The starting design is a nanobody that sits against an acyl-ACP thioesterase from the Terrabacteria group, touching it mostly through CDR3, with further contacts from CDR1, CDR2 and the framework. All structures and binding effects here are computed estimates, and none has been tested experimentally.

Target sequence: MYEFNSRVRYSEIDHHGTLTLPALINYFQDCSTFQSEDVGLGTEVLKAEKRAWILSYWQVIAERYPALGERITIGTFPTEFKGLFGNRNFYIKDERGHMIAKAYSVWVFLDTETGRPVRPEEKDIKPYGMGEALDMPYEGRKISLPEETEVLEAFPVRRYHIDTNEHVNNCQYVQMALEFLPADRQFRQIRVEYKKSAVLGDVIYPKRSREEERTVIELCAENGRPYAVVEFK

Starting nanobody: QVQLVESGGGLVQAGGSLRLSCAASGSDFSEAAMGWYRQAPGKQRELVAAILSDGSTYYADSVKGRFTISRDNAKNTVYLQMNSLKPGDTAVYYCNLITVERRELQEYWGQGTQVTVSS

Here is the predicted structure of the unmutated complex.
Amino acid sequence: MYEFNSRVRYSEIDHHGTLTLPALINYFQDCSTFQSEDVGLGTEVLKAEKRAWILSYWQVIAERYPALGERITIGTFPTEFKGLFGNRNFYIKDERGHMIAKAYSVWVFLDTETGRPVRPEEKDIKPYGMGEALDMPYEGRKISLPEETEVLEAFPVRRYHIDTNEHVNNCQYVQMALEFLPADRQFRQIRVEYKKSAVLGDVIYPKRSREEERTVIELCAENGRPYAVVEFK
Amino acid sequence: QVQLVESGGGLVQAGGSLRLSCAASGSDFSEAAMGWYRQAPGKQRELVAAILSDGSTYYADSVKGRFTISRDNAKNTVYLQMNSLKPGDTAVYYCNLITVERRELQEYWGQGTQVTVSS
């Protein structure tokens, strides 16, 4: 288990005065990054070993979004490794110790020379420890689409979407998808499937599918294959 | 376009054996990770066995020692040999193929094949 303390910053809020969903995801990604560095399995170590962890899927439950200046604790721990997948939980606690957000994530270990999934060895897993899965929903990695699909206006990938690897940052897919949802809504749950990295110069062809209790945004390439699938509830 | 076709399911008595096959087309099978999942009524789909492109394997604890996954790259086929079958193995079995493109997973599924184990 790894935890760090923070305060919700002005740059991390929207017009509600509370932490945005992309910023919440960034707190989780930072938490796992910090744990990896602290256990000696950080980005530079893995790069030297020609290895990387690839995020494939999120499921995030938010009971509430913390307000500007609120002190929070962000935590993470792996829950299991099965097949080629590593499962990891995340949480945010308020000052009273109540978990106001929880997440489930699925990761794949990659050989960066071949681009192929590989099974992590004991040395790649053991330093993290292991925790029991949090009490939250655990829906499958495949996000089903509602039948009614609406084609939305295409937009290009811009420089501010891109991370240091010249691919669209994981949180930016969620930010892109949110543009097609009501601005006054705060969602209790999102699920994200990461399907294909987009790069500078790619054009995103978004689609929106709706059911009574959920909206799914597909961020697609011109040929209709999704870069990411984002479900909002 | 990747297509996965499962076969070999059916009805078998407890203690019996079945061999599932999954034929893949439209992908470089030699670079893929392949797996078998199962889903019993009212339950979530669970990973049963996986085999990576380097030949390394994984088995769920519930099937270790009884099930064997293998692949034949020349036939673009992955197999699941299921021995000492129990009623609790009753489920729809799905073939799964995973490749990586631009450091993201591309995951494909077959339509499923029913396995029913009678007591």
């Amino acid at each position: 288990m790894y935890e760090f303390n923070s305060r919700v910053r002005y740059s991390e809020i929207d017009h509600h005065g509370t932490l945005t969903l992309p910023a919440l995801i960034n707190y989780f990604q930072d938490c796992s990054t910090f744990q990896s560095e602290d256990v000696g399995l950080g980005t530079e170590v893995l790069k030297a070993e020609k290895r990387a962890w690839i995020l494939s899927y999120w499921q995030v439950i938010a009971e509430r979004y913390p307000a500007l200046g609120e002190r929070i604790t962000i935590g993470t721990f792996p829950t299991e490794f099965k097949g080629l997948f590593g499962n990891r939980n995340f949480y945010i606690k308020d000052e009273r110790g109540h978990m106001i957000a929880k997440a489930y994530s699925v990761w794949v270990f990659l050989d960066t020379e071949t681009g192929r999934p590989v099974r992590p060895e004991e040395k790649d897993i053991k330093p993290y420890g292991m925790g029991e899965a949090l009490d939250m929903p655990y829906e499958g990695r495949k996000i089903s689409l509602p039948e009614e699909t609406e084609v939305l206006e295409a937009f290009p990938v811009r420089r501010y979407h891109i991370d240091t690897n010249e691919h669209v940052n994981n949180c930016q897919y969620v930010q892109m998808a949110l543009e097609f949802l009501p601005a006054d809504r705060q969602f209790r749950q999102i699920r994200v499937e990461y399907k294909k990295s987009a790069v500078l110069g790619d054009v995103i062809y978004p689609k929106r599918s709706r059911e009574e209790e959920r909206t799914v945004i597909e961020l697609c390439a011109e040929n209709g294959r999704p870069y990411a699938v984002v479900e909002f509830k | 376009q990747v297509q996965l076709v499962e076969s070999g399911g059916g009805l078998v008595q407890a203690g019996g054996s079945l061999r599932l096959s999954c034929a893949a087309s439209g992908s470089d099978f030699s670079e893929a990770a392949m797996g078998w999942y199962r889903q019993a009524p009212g339950k979530q789909r669970e990973l049963v066995a996986a085999i990576l492109s380097d030949g390394s394997t994984y088995y769920a604890d519930s099937v270790k020692g009884r099930f064997t996954i293998s692949r034949d790259n020349a036939k673009n086929t992955v197999y699941l040999q299921m021995n000492s079958l129990k009623p609790g193995d009753t489920a729809v079995y799905y073939c799964n193929l995973i490749t990586v493109e631009r450091r993201e997973l591309q995951e494909y599924w077959g339509q499923g094949t029913q396995v029913t184990v009678s007591s």

Residues are numbered sequentially along each chain, without an antibody numbering scheme. CDR3 lies across hydrophobic strand residues of the target (Ile54, Phe85, Val108, Leu110) and reaches its loop at Lys195 to Ser197. CDR2 meets the target around Leu84 and Arg119, and CDR1 meets its Arg116. Each step mutates the parent, meaning the best design so far.

Problem: Does Arg103Val, in CDR3, make the nanobody stick better to the target?

Solution: No, predicted binding gets worse. Arg103 rests against the target's Ile54 and Leu110, whereas the valine variant cannot be placed on the target with confidence. Valine is hydrophobic but short, so it may lack the reach of arginine's long stem.

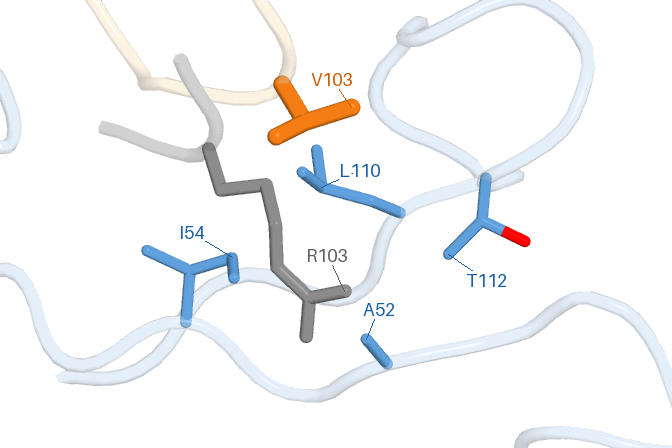
Arg103Val near target Ala52, Ile54, Leu110 and Thr112, with the old side chain gray, the new one orange and target residues blue. The close-ups each come from a single predicted structure, whose polar contacts are dashed; only those that persist from model to model count as bonds in the text.

Problem: Is there a binding penalty from pairing Leu52Ile in CDR2 with Glu107Tyr in CDR3?

Solution: Yes, a penalty is predicted. In the parent, Leu52 touches the target's Leu84, Val118 and Arg119, and Glu107 forms a salt bridge with its Arg141. The variant has no reliable bound structure. Tyrosine gives up the negative charge and isoleucine branches closer to the backbone, so either could be responsible.

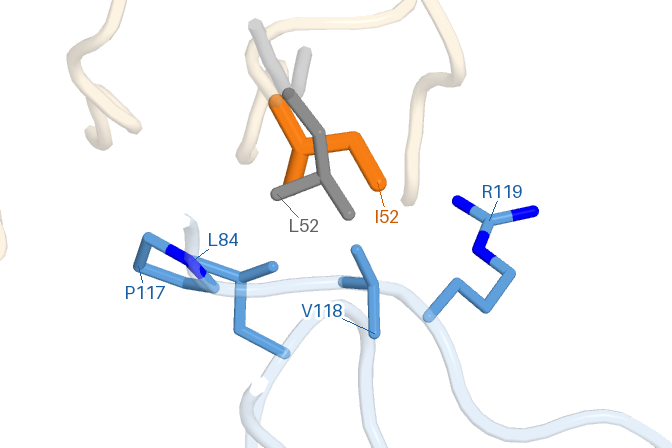
Leu52Ile beside target Leu84, Pro117, Val118 and Arg119.

Problem: Is the effect of Tyr58Asn, in CDR2, on affinity positive, negative or null?

Solution: Negative, as modeled. Tyr58 lies against the target's Lys82 and Gly83, and with asparagine the binding position becomes uncertain. A flat ring can cover a lysine stem and the exposed backbone of a glycine, which a small amide probably cannot do.

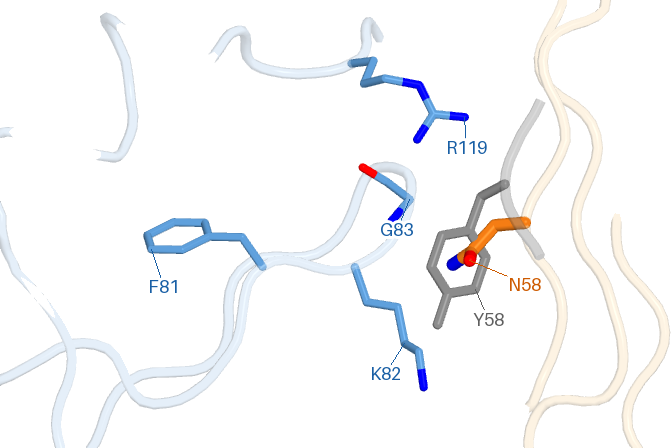
Tyr58Asn beside target Phe81, Lys82, Gly83 and Arg119.

Problem: Would I regret ordering the CDR3 double mutant Arg103Asn and Glu107Lys?

Solution: Probably, since binding is expected to weaken. No dependable complex emerges. Asparagine shortens the side chain that covers the target's Ile54 and Leu110, while lysine puts a positive charge where Glu107 pairs with the target's Arg141. Both are plausible costs, and this step cannot separate them.

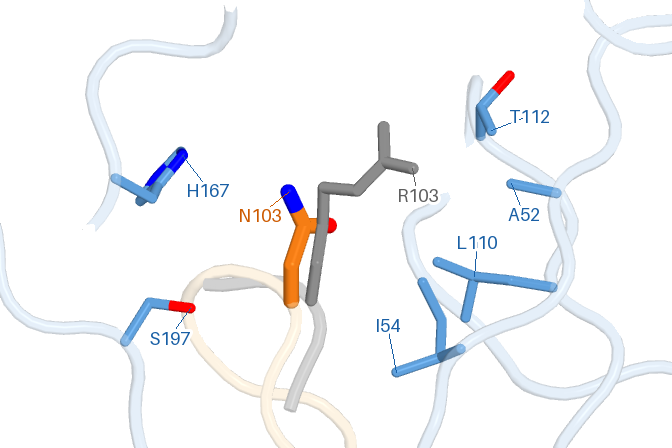
Arg103Asn, with the variant laid onto the parent's pose, near target Ala52, Ile54, Leu110, Thr112, His167 and Ser197.

Problem: Does Ala33Met, in CDR1, give the nanobody a better grip?

Solution: No, the computed grip is weaker. Ala33 only grazes the target's Leu84, which might suggest a gap to fill, yet the methionine variant finds no convincing fit. There may be less room here than the light contact implies.

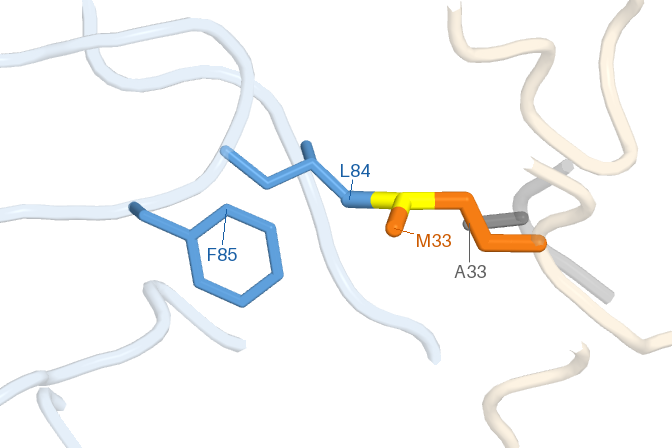
Ala33Met beside target Leu84 and Phe85.

Problem: Does Arg103Ser, in CDR3, cost any binding?

Solution: Yes, it is predicted to. As with valine, the model no longer settles on how the proteins meet. Serine is small and polar, with little surface to offer the target's Ile54 and Leu110. Together, the two single mutations suggest that this position needs size.

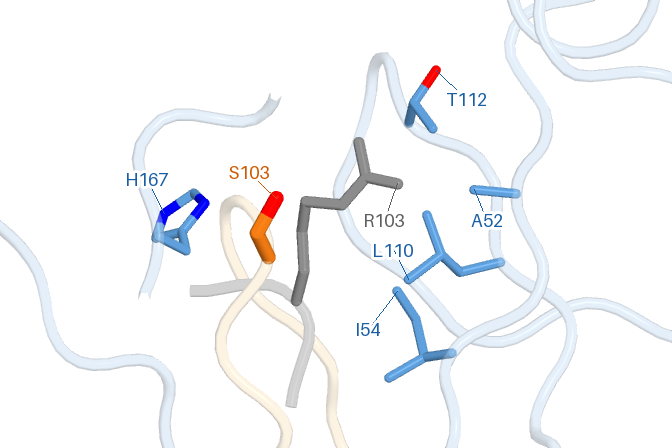
Arg103Ser near target Ala52, Ile54, Leu110, Thr112 and His167.

Problem: Which way does Ala33Lys, in CDR1, move affinity?

Solution: Down, by prediction. Alanine's faint contact with the target's Leu84 again gives way to an uncertain complex. Charged lysine and nonpolar methionine are both long, so crowding is the simplest explanation that fits both. The starting design remains the parent.

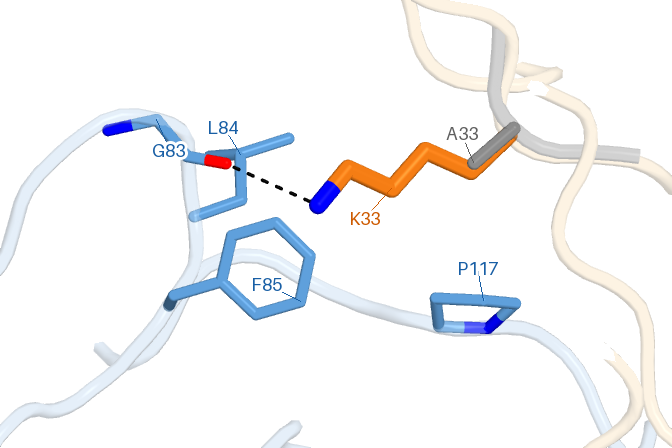
Ala33Lys beside target Gly83, Leu84, Phe85 and Pro117.

Problem: Would I regret ordering Leu52Phe in CDR2 together with Arg103Tyr in CDR3?

Solution: No, predicted binding improves. Phe52 keeps leucine's contacts with the target's Leu84, Val118 and Arg119 and adds Pro117. Tyr103 still covers the target's Ile54 and Leu110 and also reaches His167. The nanobody's Ala33, Leu47 and Ala50 settle against the target's Pro117, Gly83 and Leu84 respectively, although framework Tyr37 loses its hydrogen bond to the target's Arg141. Broad rings seem to suit these largely nonpolar patches, but neither mutation can take the credit alone. Both carry into the new parent.

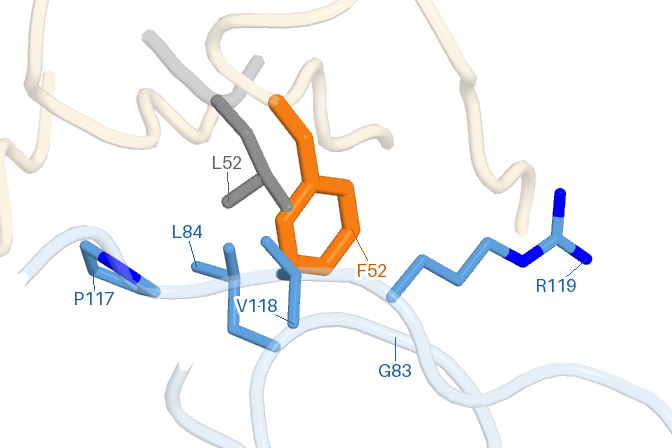
Leu52Phe beside target Gly83, Leu84, Pro117, Val118 and Arg119.

Problem: Does Leu105Tyr, in CDR3, help the nanobody hold on?

Solution: No, modeled binding is far worse. Like leucine, tyrosine touches the target's Ser56, Phe85 and Val108, and it even adds a backbone hydrogen bond with Lys195. Its neighbors shift, however. Gln106 loses its own bond to that lysine's backbone, Ile98 leaves the target's Pro117, and Glu104 trades packing on the target's Ser197 for a salt bridge with Arg225. The larger, more polar side chain may force CDR3 into a poorer fit.

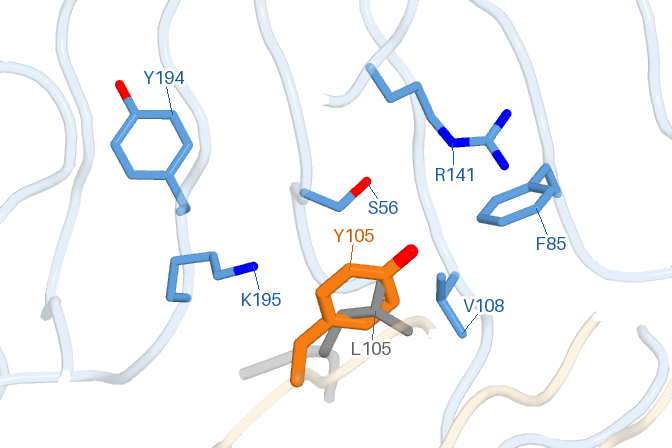
Leu105Tyr among target Ser56, Phe85, Val108, Arg141, Tyr194 and Lys195.

Problem: Is there a binding penalty from Glu31Lys, in CDR1?

Solution: None; the prediction is a bonus. Both side chains rest against the target's Arg116, and the salt bridge Glu31 makes in the starting design is already absent in this parent. The contacts do not explain the gain, which is surprising for a lysine next to an arginine. Lys31 joins the parent.

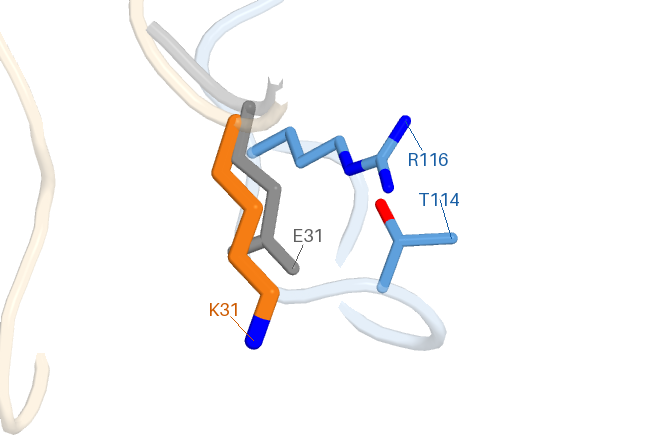
Glu31Lys beside target Thr114 and Arg116.

Problem: Is the effect of Ile98Asn, in CDR3, positive, negative or null?

Solution: Roughly null, as computed. Isoleucine touches the target's Leu84, Phe85 and Pro117, while asparagine keeps only Leu84. Other contacts reshuffle: the nanobody's Ala33 gains the target's Leu84 as Ala50 loses it, and Val100 gains the target's Ile54. Such adjustments may offset the lost hydrophobic surface. The parent keeps Ile98.

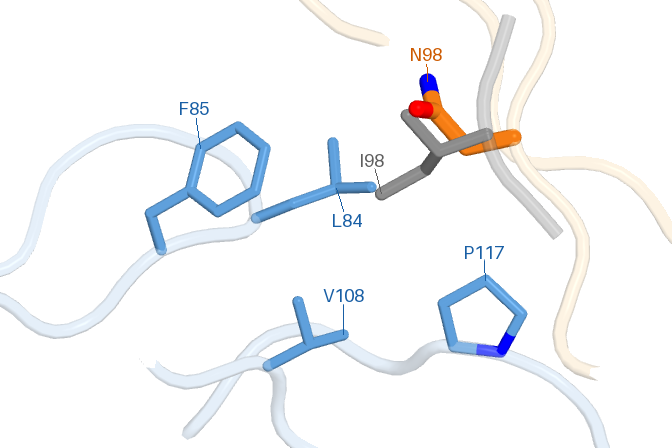
Ile98Asn beside target Leu84, Phe85, Val108 and Pro117.

Problem: Is Glu104Pro, in CDR3, a mutation I would regret ordering?

Solution: Very likely, as predicted binding falls sharply. Glutamate lies along the target's Lys195, Lys196 and Ser197, and proline shifts to Tyr194, Lys195 and Lys196. The nanobody's Glu101 gains a salt bridge with the target's Arg225 and Arg102 a backbone bond with Ser197, so the contacts hardly account for the drop. Proline restricts the backbone and has no amide hydrogen, which may strain this part of the loop.

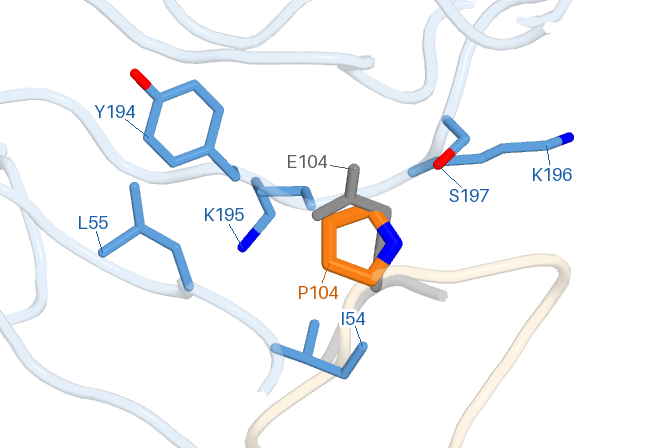
Glu104Pro near target Ile54, Leu55 and Tyr194 through Ser197.

Problem: Does Arg102Asn, in CDR3, make the nanobody stick better?

Solution: Yes, binding is predicted to improve. In this parent, Arg102 only brushes the target's Ser197, whereas Asn102 hydrogen-bonds to it through its own backbone. A smaller, neutral side chain may let the loop settle, and it removes a positive charge near the target's Lys196. Asn102 is carried forward.

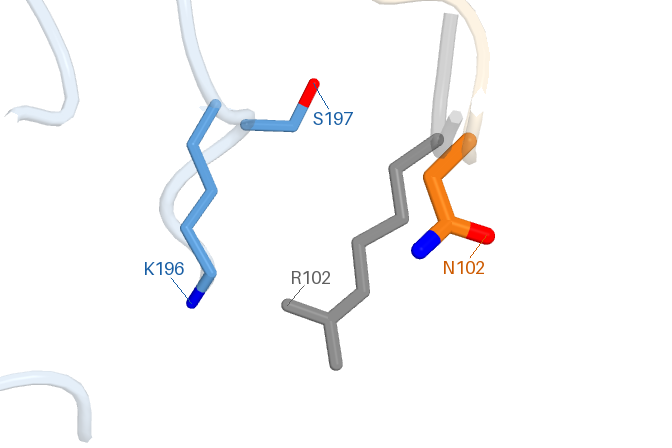
Arg102Asn beside target Lys196 and Ser197.

Problem: Does Ser53Val, in CDR2, carry a binding penalty?

Solution: Yes, a large one is predicted. Serine scarcely meets the target's Arg116, and valine presses against it. Meanwhile the nanobody's Phe52 loses the target's Pro117, Leu47 loses Gly83 and Ala50 loses Leu84, though Ala33 picks up Leu84. The branched side chain may nudge CDR2 out of place, buying a local contact at its neighbors' expense.

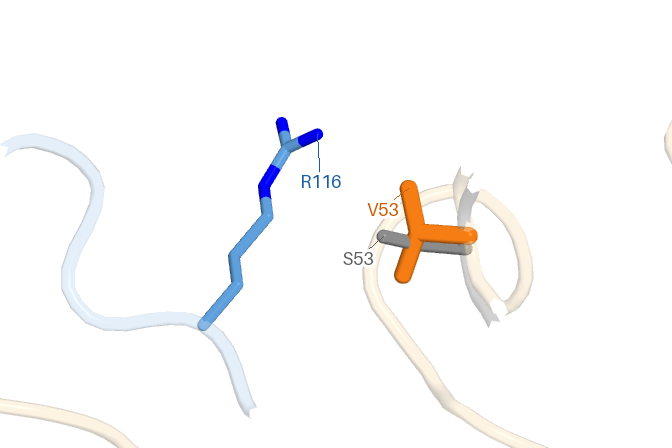
Ser53Val beside target Arg116.

Problem: What does Glu104Ala, in CDR3, do to affinity?

Solution: The computed effect is positive. Alanine stays against the target's Lys195 and Lys196 but gives up glutamate's packing and hydrogen bond with Ser197. The nanobody's Glu101 regains its salt bridge with the target's Arg225, and Tyr103 regains contact with His167. That bridge also appears with proline, so it cannot be the whole explanation. Alanine may relieve crowding while leaving the backbone freer than proline does. Ala104 enters the parent.

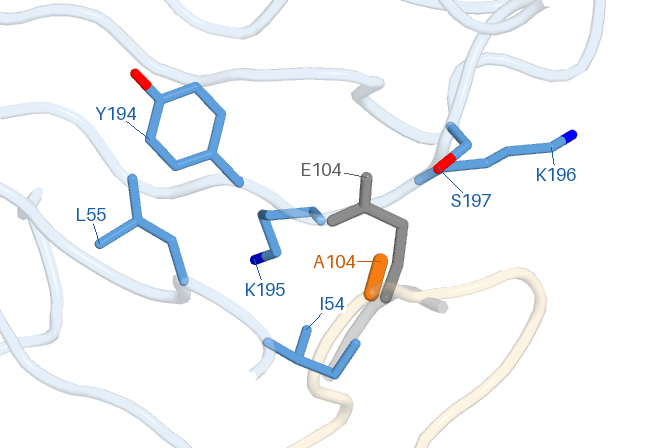
Glu104Ala near target Ile54, Leu55 and Tyr194 through Ser197.

Problem: Would I regret ordering Phe52Ile in CDR2 combined with Ala104Pro in CDR3?

Solution: Very likely, since the expected binding is much weaker. In the parent, Phe52 spans the target's Leu84 and Pro117 through Arg119, and Ala104 touches its Lys195 and Lys196. The variant has no trustworthy bound arrangement. Proline's earlier result makes it a suspect, but losing the aromatic ring may matter too.

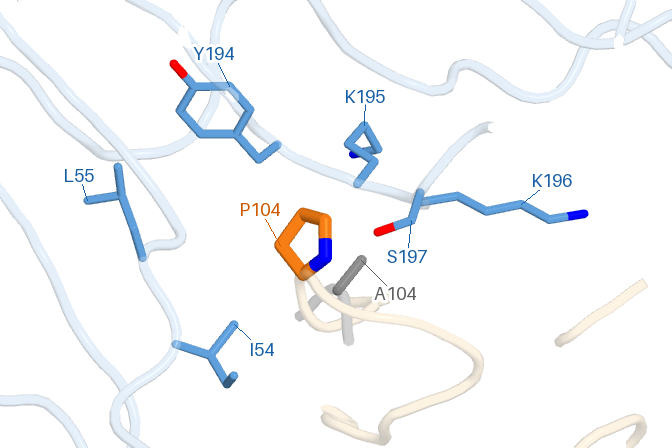
Ala104Pro near target Ile54, Leu55 and Tyr194 through Ser197.

The best design overall carries Glu31Lys, Leu52Phe, Arg102Asn, Arg103Tyr and Glu104Ala. It is predicted to bind far better than the starting design, with a confidently modeled interface.

Final nanobody: QVQLVESGGGLVQAGGSLRLSCAASGSDFSKAAMGWYRQAPGKQRELVAAIFSDGSTYYADSVKGRFTISRDNAKNTVYLQMNSLKPGDTAVYYCNLITVENYALQEYWGQGTQVTVSS

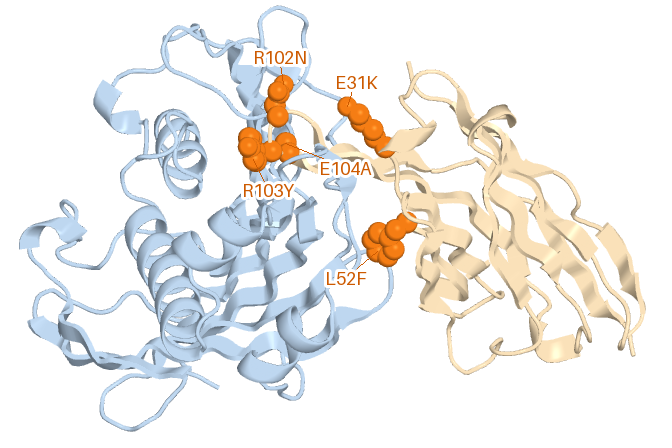
The whole final complex, with the target pale blue, the nanobody pale orange and side chains that differ from the start as orange spheres.

Against this target, the predictions favor broad side chains on its nonpolar patches. The nanobody's Phe52 covers the target's Leu84 and Pro117, and Tyr103 covers Ile54 and Leu110, with their benefit seen only as a pair. They also favor keeping Tyr58 over the target's Lys82 and Gly83, and Leu105 against its Phe85 and Val108. Along the target's Lys195 to Ser197 loop, they prefer compact, neutral residues, namely Asn102 and Ala104. The nanobody's Glu101 and Glu107 supply salt bridges to the target's Arg225 and Arg141, though neither is mutated alone. Lysine is favored at binder position 31 for unclear reasons, and position 98 tolerates asparagine.

In the binder, the predictions argue against long side chains at 33, valine at 53, asparagine at 58, small residues at 103, proline at 104 and tyrosine at 105. Isoleucine at 52 also deserves caution, although it appears only alongside other mutations.